Q: The target is a DUF3848 domain-containing protein from Oscillibacter, or possibly one domain of it.

Target sequence: MTQTAMTADEVREALRRKLQERWNTYSAEILRRPSTEIFDRADEIAAARFCYEQLTENLTSYPAEYLEYLLRFQNPLSVVQDQWISEQNVDYSDEFEHTLWTIQNERAAEQGYPLDPECKPEQSGPSMC

Starting minibinder: QRRRRMSREELIRYILRKLSVVIDFLEEAGADPEQLYDLLEEAFEIIRAIAEGRGGDGDWRIQ

Here is the predicted structure of the unmutated complex.
Amino acid sequence: MTQTAMTADEVREALRRKLQERWNTYSAEILRRPSTEIFDRADEIAAARFCYEQLTENLTSYPAEYLEYLLRFQNPLSVVQDQWISEQNVDYSDEFEHTLWTIQNERAAEQGYPLDPECKPEQSGPSMC
Amino acid sequence: QRRRRMSREELIRYILRKLSVVIDFLEEAGADPEQLYDLLEEAFEIIRAIAEGRGGDGDWRIQ
């Protein structure tokens, strides 16, 4: 490695850990809500679950460049979920790679999402990501 | 709200889809049986109101 660049496998594993942490946190928060609120948020929950499953089950199938971009966010799951919902896609995994491309192409990292300082290009991250 | 109105049948199907999603989520997340029961009771009351016409065609706002 000539810079702070991660290998594709390192990117995939780092993203998997972050996604799992964010999904566990999201799930726990949802479980603490009243049943009426959970029911009202069913579409949100379905989108979050779909995005989580698509990402974690297909990490080797997506371009590592897109996944590395996602690592810049504190909560990459929510960023993907927001974009997926905004595209109004329903149950069509064929469109999911385009969602990941759009997040990078439209520079989501410059749009106010919290970023993970441990995943900057200059990161020396002994235990981060 | 006009082009988003649903027929009574469409509304019931939408509620059943939401119920299915939430049941799957709660089951995987390990929710206790009481939480599942509360969900089913809520869904049943909504469907009953729609079937009896108390919610009117397309007047139910679920989101």

A: All the structures and binding outcomes here are computed predictions, not measurements.

Q: Binder A29, in the first helix, rests against target L31. How does A29Q change binding?

A: It is predicted to boost binding, so this variant becomes the parent, the design that further substitutions build on. Glutamine keeps the contact with L31 and also reaches target S27, so its extra length probably covers more of the surface.

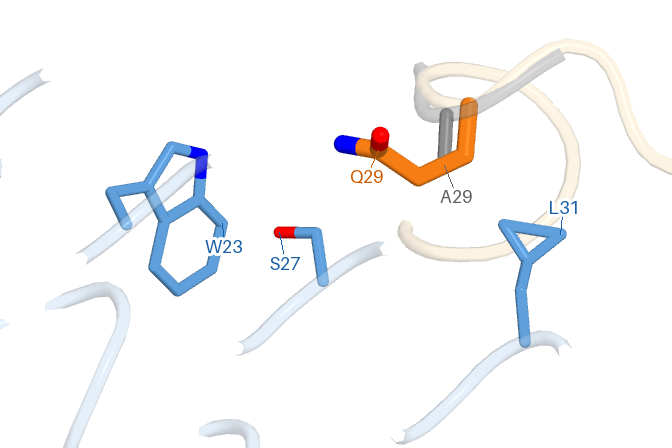
A29Q near target W23, S27 and L31, with the old side chain in gray, the new one in orange and target residues in blue. Each close-up shows one of several predicted models, with close polar atoms joined by dashes; the text goes by what most predictions agree on, which may be fewer bonds.

Q: In the parent, Y14 hydrogen-bonds to target D43, E28 and R61 form salt bridges with target R49 and D40, and Q29 lies against target S27 and L31. Would Y14N/E28L/Q29E/R61A make the binder better?

A: Probably not; it looks far worse, and the parent stays. The variant has no reliable placement on the target. Removing two salt bridges and shortening a hydrogen-bonding side chain could all hurt, but their shares cannot be separated.

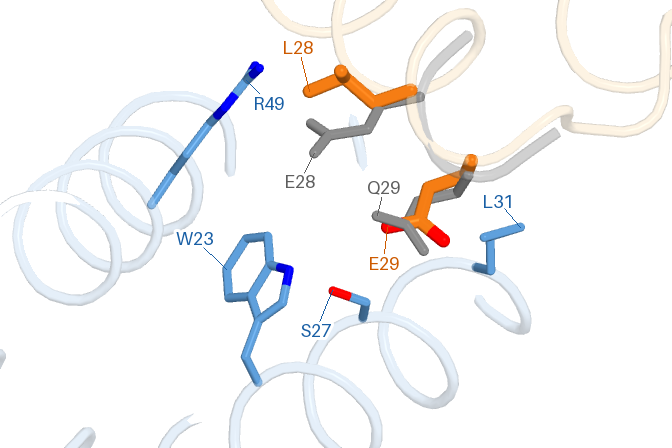
Q29E and E28L overlaid on the parent's pose, near target W23, S27, L31 and R49.

Q: Binder I15 sits against the ring of target F39. With I15L, is binding increased, decreased or unchanged?

A: Decreased, by prediction, so isoleucine stays. The binding pose becomes uncertain. Leucine is just as hydrophobic and differs only in branching, and the contacts do not explain the loss.

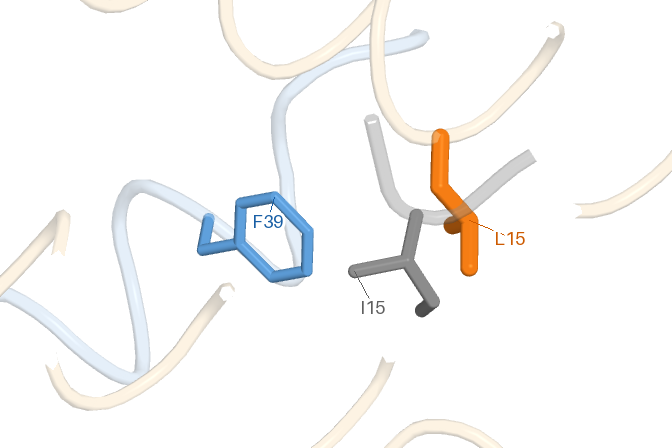
I15L beside target F39.

Q: Binder F25 nestles among target W23, S27, I30 and I45, and I46 touches target F39. D24 and L26 only graze target R49 and I38. After D24M/F25Y/L26A/I46F, is the binder expected to hold on more or less avidly?

A: Much less avidly, it seems, and the variant is dropped. No dependable pose emerges. Tyrosine may push a hydroxyl into a largely nonpolar pocket, and alanine may leave a gap between the binder's helices, but neither is tested alone.

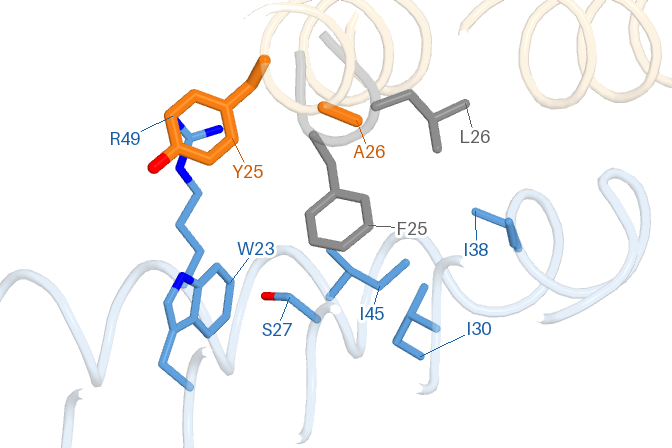
F25Y and L26A overlaid on the parent's pose, near target W23, S27, I30, I38, I45 and R49.

Q: On the second helix, Q35 hydrogen-bonds to the backbone of target L31 and also to target S35, while A43 has no steady partner. What does Q35R/A43F do to binding?

A: It is expected to boost binding, and both substitutions are carried forward. Arginine bonds to the backbone of target L31 and R33, where a helix gives way to a loop and carbonyls are likely free to accept hydrogen bonds. The new phenylalanine meets target F39. Either could account for the gain, which comes despite binder Y14 losing its bond to target D43 and binder L39 shifting from target F39 to S35.

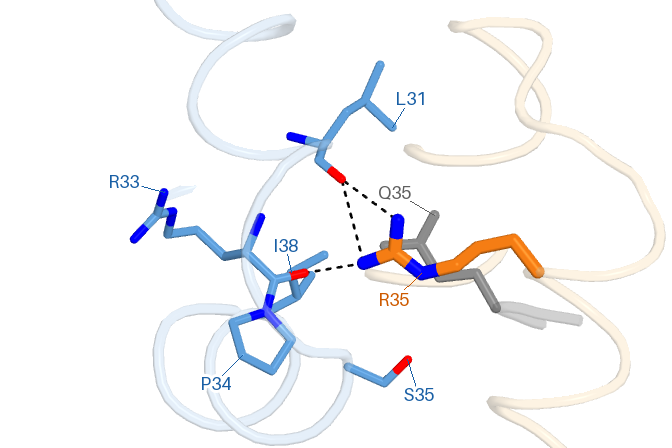
Q35R near target L31, R33, P34, S35 and I38.

Q: Binder E42 now only brushes target S35 and T36. Would E42I improve the design?

A: Probably, yes, and by a large margin, making this the new parent. Isoleucine settles against target S35, T36 and F39. The likely benefit is that a nonpolar side chain can cover the F39 ring without the cost of stripping water from a charge. The neighbors adjust too: binder Y14 regains target D43 and binder L39 returns to target F39, while I15 and F43 lose touch with that ring.

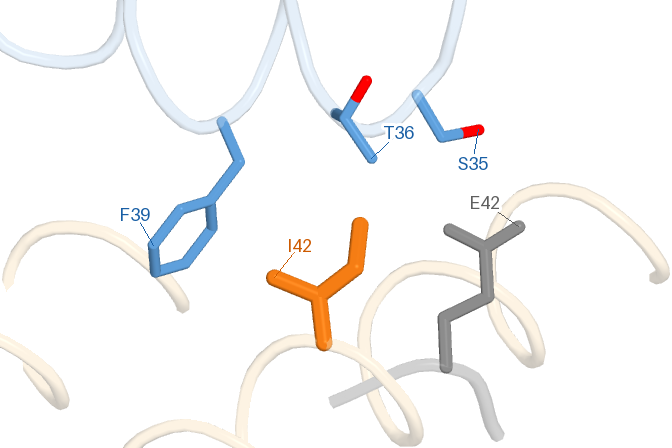
E42I beside target S35, T36 and F39.

Q: Binder V22 contacts target I38 and A42, L39 and I46 both touch target F39, and Q63 has no regular contact. How would you classify the effect of V22T/L39M/I46R/Q63N on binding?

A: Increased, in the prediction, and all four join the parent. Threonine keeps valine's contacts and adds target F39, flexible methionine spreads across target S35, I38 and F39, and arginine forms a salt bridge with target D40. N63 stays unengaged. Binder I15 and F43 return to target F39, and V21 reaches target I45. Fuller packing and the new charge pair are both plausible causes, so no single substitution gets the credit.

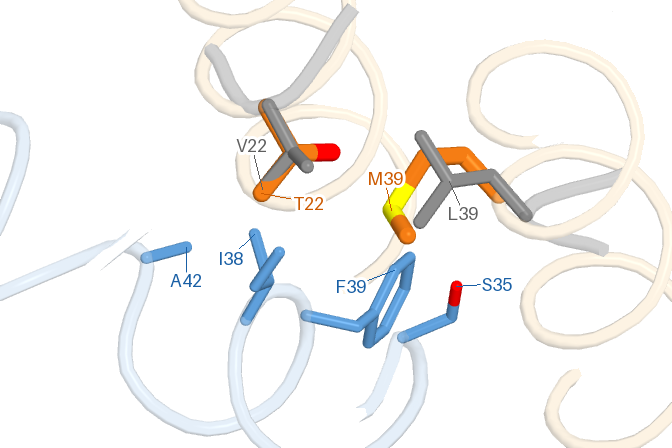
V22T and L39M near target S35, I38, F39 and A42.

Q: D57, in the binder's tail, makes no lasting contact with the target. After D57I, is the modelled binding more or less avid?

A: Apparently neither; it looks about the same, and the parent is kept. Isoleucine finds no steady partner either, and a hydrophobic group presumably helps only if it has a surface to lie against.

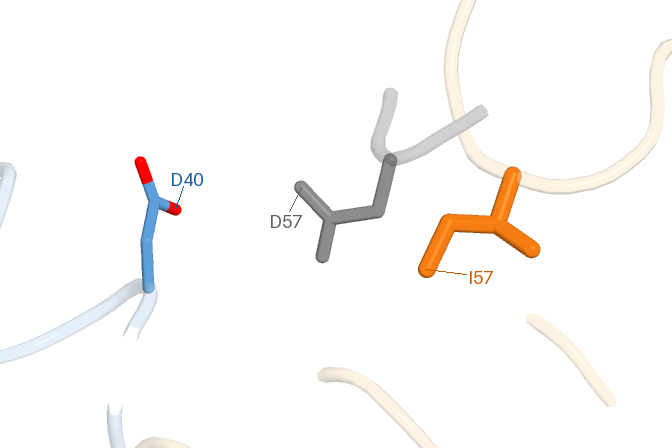
D57I with target D40.

Q: Binder T22 lies against target I38, F39 and A42. How does T22F change binding?

A: It is expected to erode binding badly, so threonine stays. Of those three contacts, phenylalanine keeps only I38. Binder I15 and L19 also come away from target F39, and V21 from target I45. A site that accepts compact valine and threonine is probably too tight for a ring, which wedges the surfaces apart.

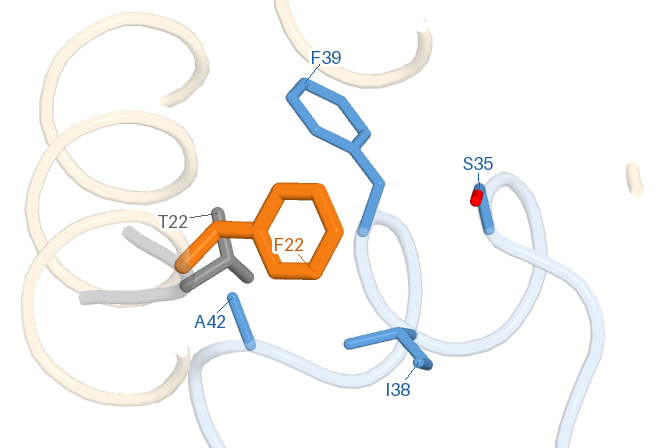
T22F near target S35, I38, F39 and A42.

Q: E9, early in the binder's first helix, has no steady target contact. Would E9K make the binder better?

A: Probably not; predicted binding looks unchanged, and it is not adopted. Lysine has no partner either, so the position seems too remote for its charge to matter. Binder V21 slips off target I45 at no evident cost.

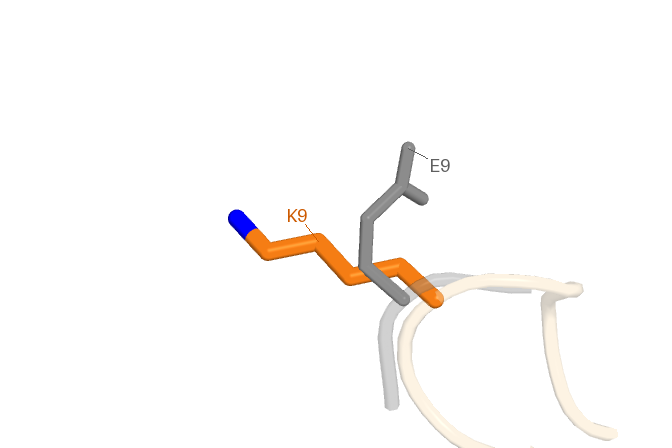
E9K, with no target residue close enough to draw.

Q: Q1, the binder's first residue, also lacks a regular contact. Does Q1S leave binding increased, decreased or unchanged?

A: Essentially unchanged, as modelled, so the parent stands. Serine is no more engaged than glutamine, as one might expect at a loose chain end.

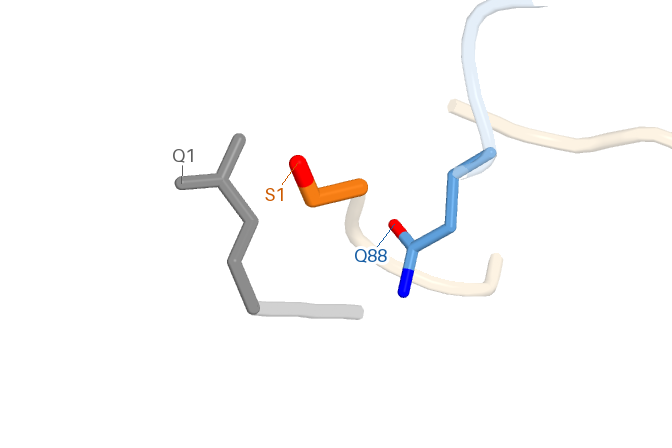
Q1S, with the parent overlaid on the variant's pose and target Q88 drawn.

Q: In the current parent, I15 still touches target F39. After I15L in this setting, is the binder predicted to bind more or less avidly?

A: Apparently neither, and isoleucine is retained. This time leucine keeps the contact with F39, whereas earlier the same substitution looked harmful. Perhaps the contacts added since then make the interface more forgiving. A result in one parent need not transfer to another.

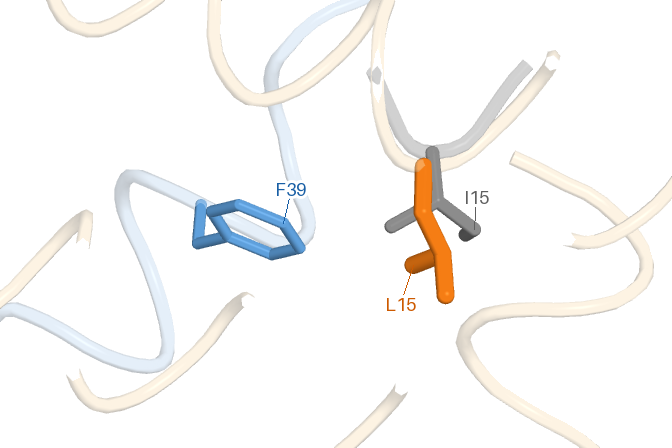
I15L in the current parent, beside target F39.

Q: Binder K18 runs along target F39 and A42, and R35 hydrogen-bonds to target S35 and the backbone of L31 and R33. How does K18E/R35H affect binding?

A: It is predicted to erode binding sharply, and the pair is discarded. Glutamate keeps lysine's packing but brings a negative charge close to target D40. Histidine loses the hydrogen bonds and only skims target L31, S35 and I38, probably because it is too short. Repulsion and lost bonds may both contribute.

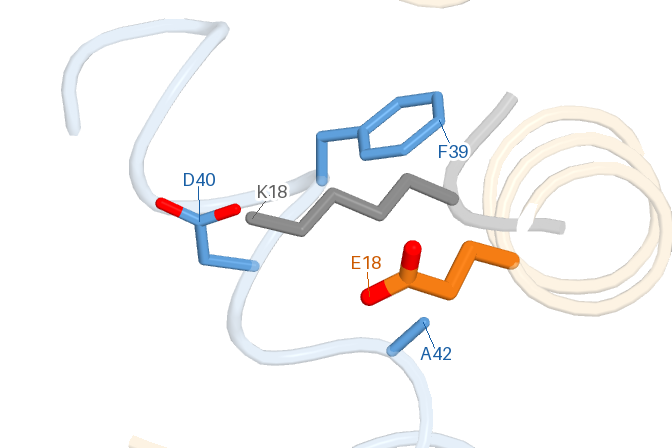
K18E near target F39, D40 and A42.

Q: Binder R17 forms a salt bridge with target D43, and L19 touches target F39. F25 sits among target W23, S27, I30, L31 and I45, and M39 covers target S35, I38 and F39. Would R17H/L19Q/F25H/M39F be an improvement?

A: Probably not; it looks much worse, so the parent remains. The variant cannot be placed on the target with confidence. It gives up a charge pair, makes two nonpolar contacts polar and replaces a flexible chain with a rigid ring, any of which could be responsible.

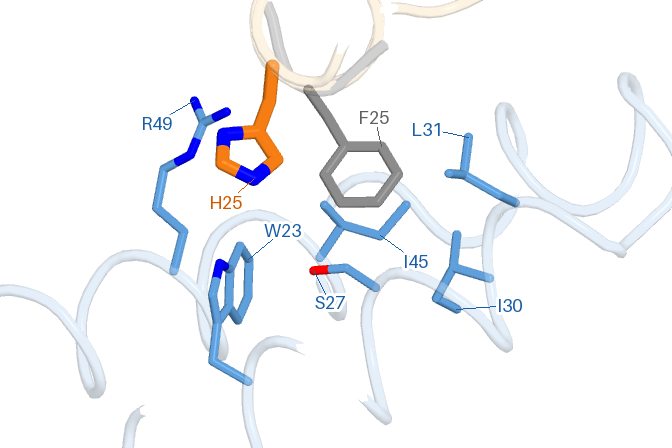
F25H overlaid on the parent's pose, near target W23, S27, I30, L31, I45 and R49.

Q: Binder Q29 now leans on target L31. How would you classify binding after Q29H?

A: Unchanged, as far as the prediction goes, and glutamine stays. Histidine touches target L31 and S27 and hydrogen-bonds to the serine. At this edge of the interface, such a bond may merely replace one to water. Both side chains reach farther than the original alanine, which may matter more.

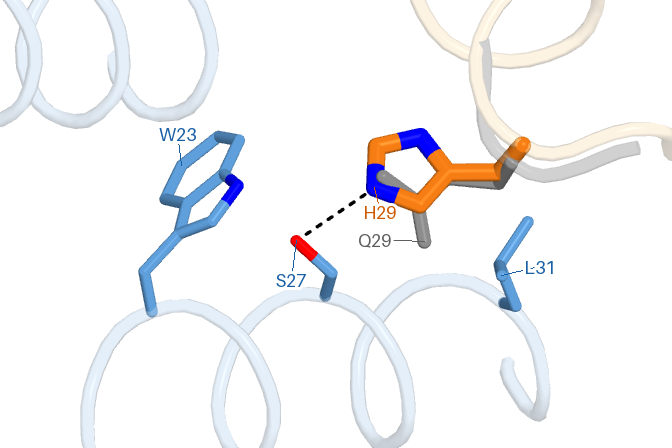
Q29H near target W23, S27 and L31.

Q: Binder D24 makes only glancing contact with target R49. Is the computed binding more or less avid after D24S?

A: Neither, it seems, and the parent is kept. Serine hydrogen-bonds to R49, while binder V21 loses target I45. The new bond may simply offset the loss of aspartate's loose attraction to the arginine.

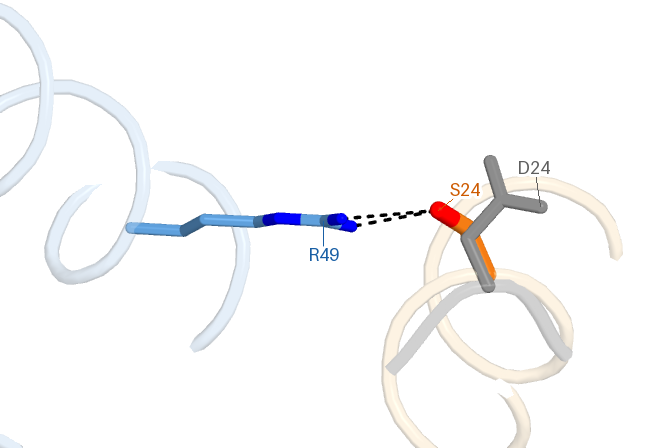
D24S beside target R49.

Q: Binder D32 and P33 sit where the connecting loop enters the second helix, and neither has a steady target contact. What does D32P/P33Q do to binding?

A: It is predicted to leave binding much as it is, so the pair is not carried forward. Neither new residue engages the target, and the turn appears to tolerate moving the proline. Binder V21 again parts from target I45, which suggests that contact is marginal.

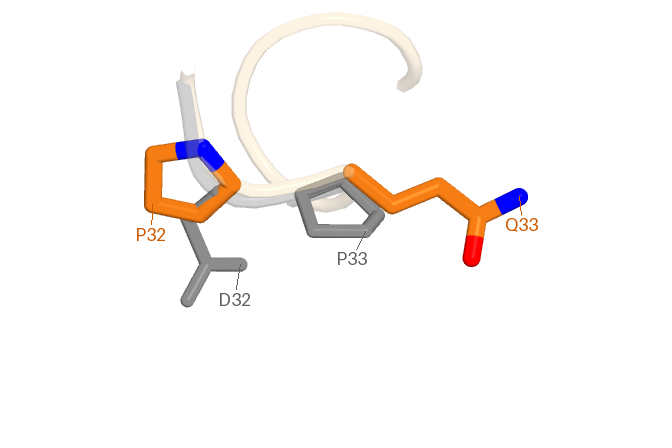
D32P and P33Q, with no target residue close enough to draw.

Q: Binder Y14 lies against target D43 and hydrogen-bonds to it, I15 and F43 touch target F39, and F25 fills its pocket beside target W23. Would Y14L/I15M/F25Y/F43N make the binder better?

A: Probably not; it looks far worse and is set aside, with no trustworthy pose. Leucine cannot make tyrosine's hydrogen bond, and asparagine offers little nonpolar cover for target F39. Every variant that replaces F25 fares badly, but each carries other substitutions, so its importance remains an inference.

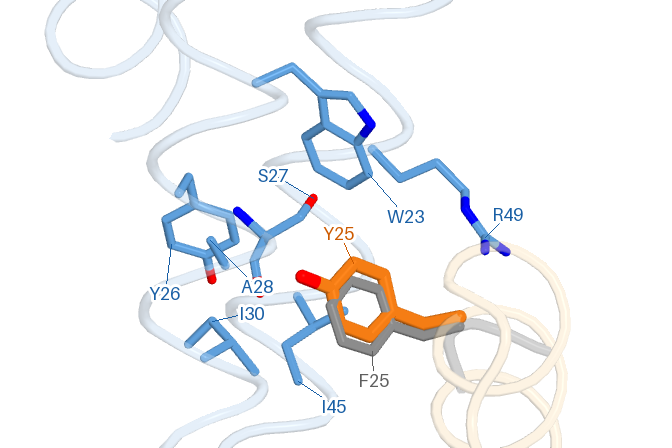
F25Y overlaid on the parent's pose, near target W23, Y26, S27, A28, I30, I45 and R49.

Q: Which design comes out best overall?

A: The one carrying V22T/A29Q/Q35R/L39M/E42I/A43F/I46R/Q63N. It is predicted to bind far better than the starting design, with a confidently modelled interface.

Final sequence: QRRRRMSREELIRYILRKLSVTIDFLEEQGADPERLYDMLEIFFERIRAIAEGRGGDGDWRIN

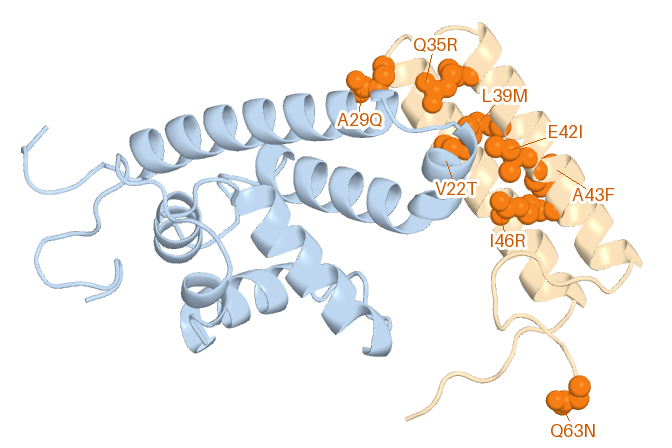
The whole final complex, with the target in pale blue, the binder in pale orange and side chains that differ from the start as orange spheres.

Q: What does this target want from a binder?

A: The predictions favor surrounding target F39 with nonpolar side chains, here binder I15, L19, M39, I42 and F43. Isoleucine in place of glutamate at 42 gives the largest single step. Beside them, binder V21 and a compact threonine or valine at 22 lie close against target A42. Binder F25 occupies a second patch around target W23, I30, L31 and I45, with glutamine or histidine at 29 along its edge.

Around this core, the favored design matches the target's polar groups. Binder R17 and Y14 engage target D43, R46 pairs with target D40, and E28 with target R49. Binder R35 donates hydrogen bonds to the backbone of target L31 and R33, and joins binder D38 in bonding to target S35.

The clearest thing to avoid is a bulky ring at binder position 22. On weaker evidence, from combined substitutions, the predictions also disfavor an acid at 18 near target D40, histidine at 35, polar replacements at 19, 25 or 43, and giving up the salt bridges. The substitutions tried away from the interface, at the start of the chain, in the turn and in the tail, bring no predicted gain on their own.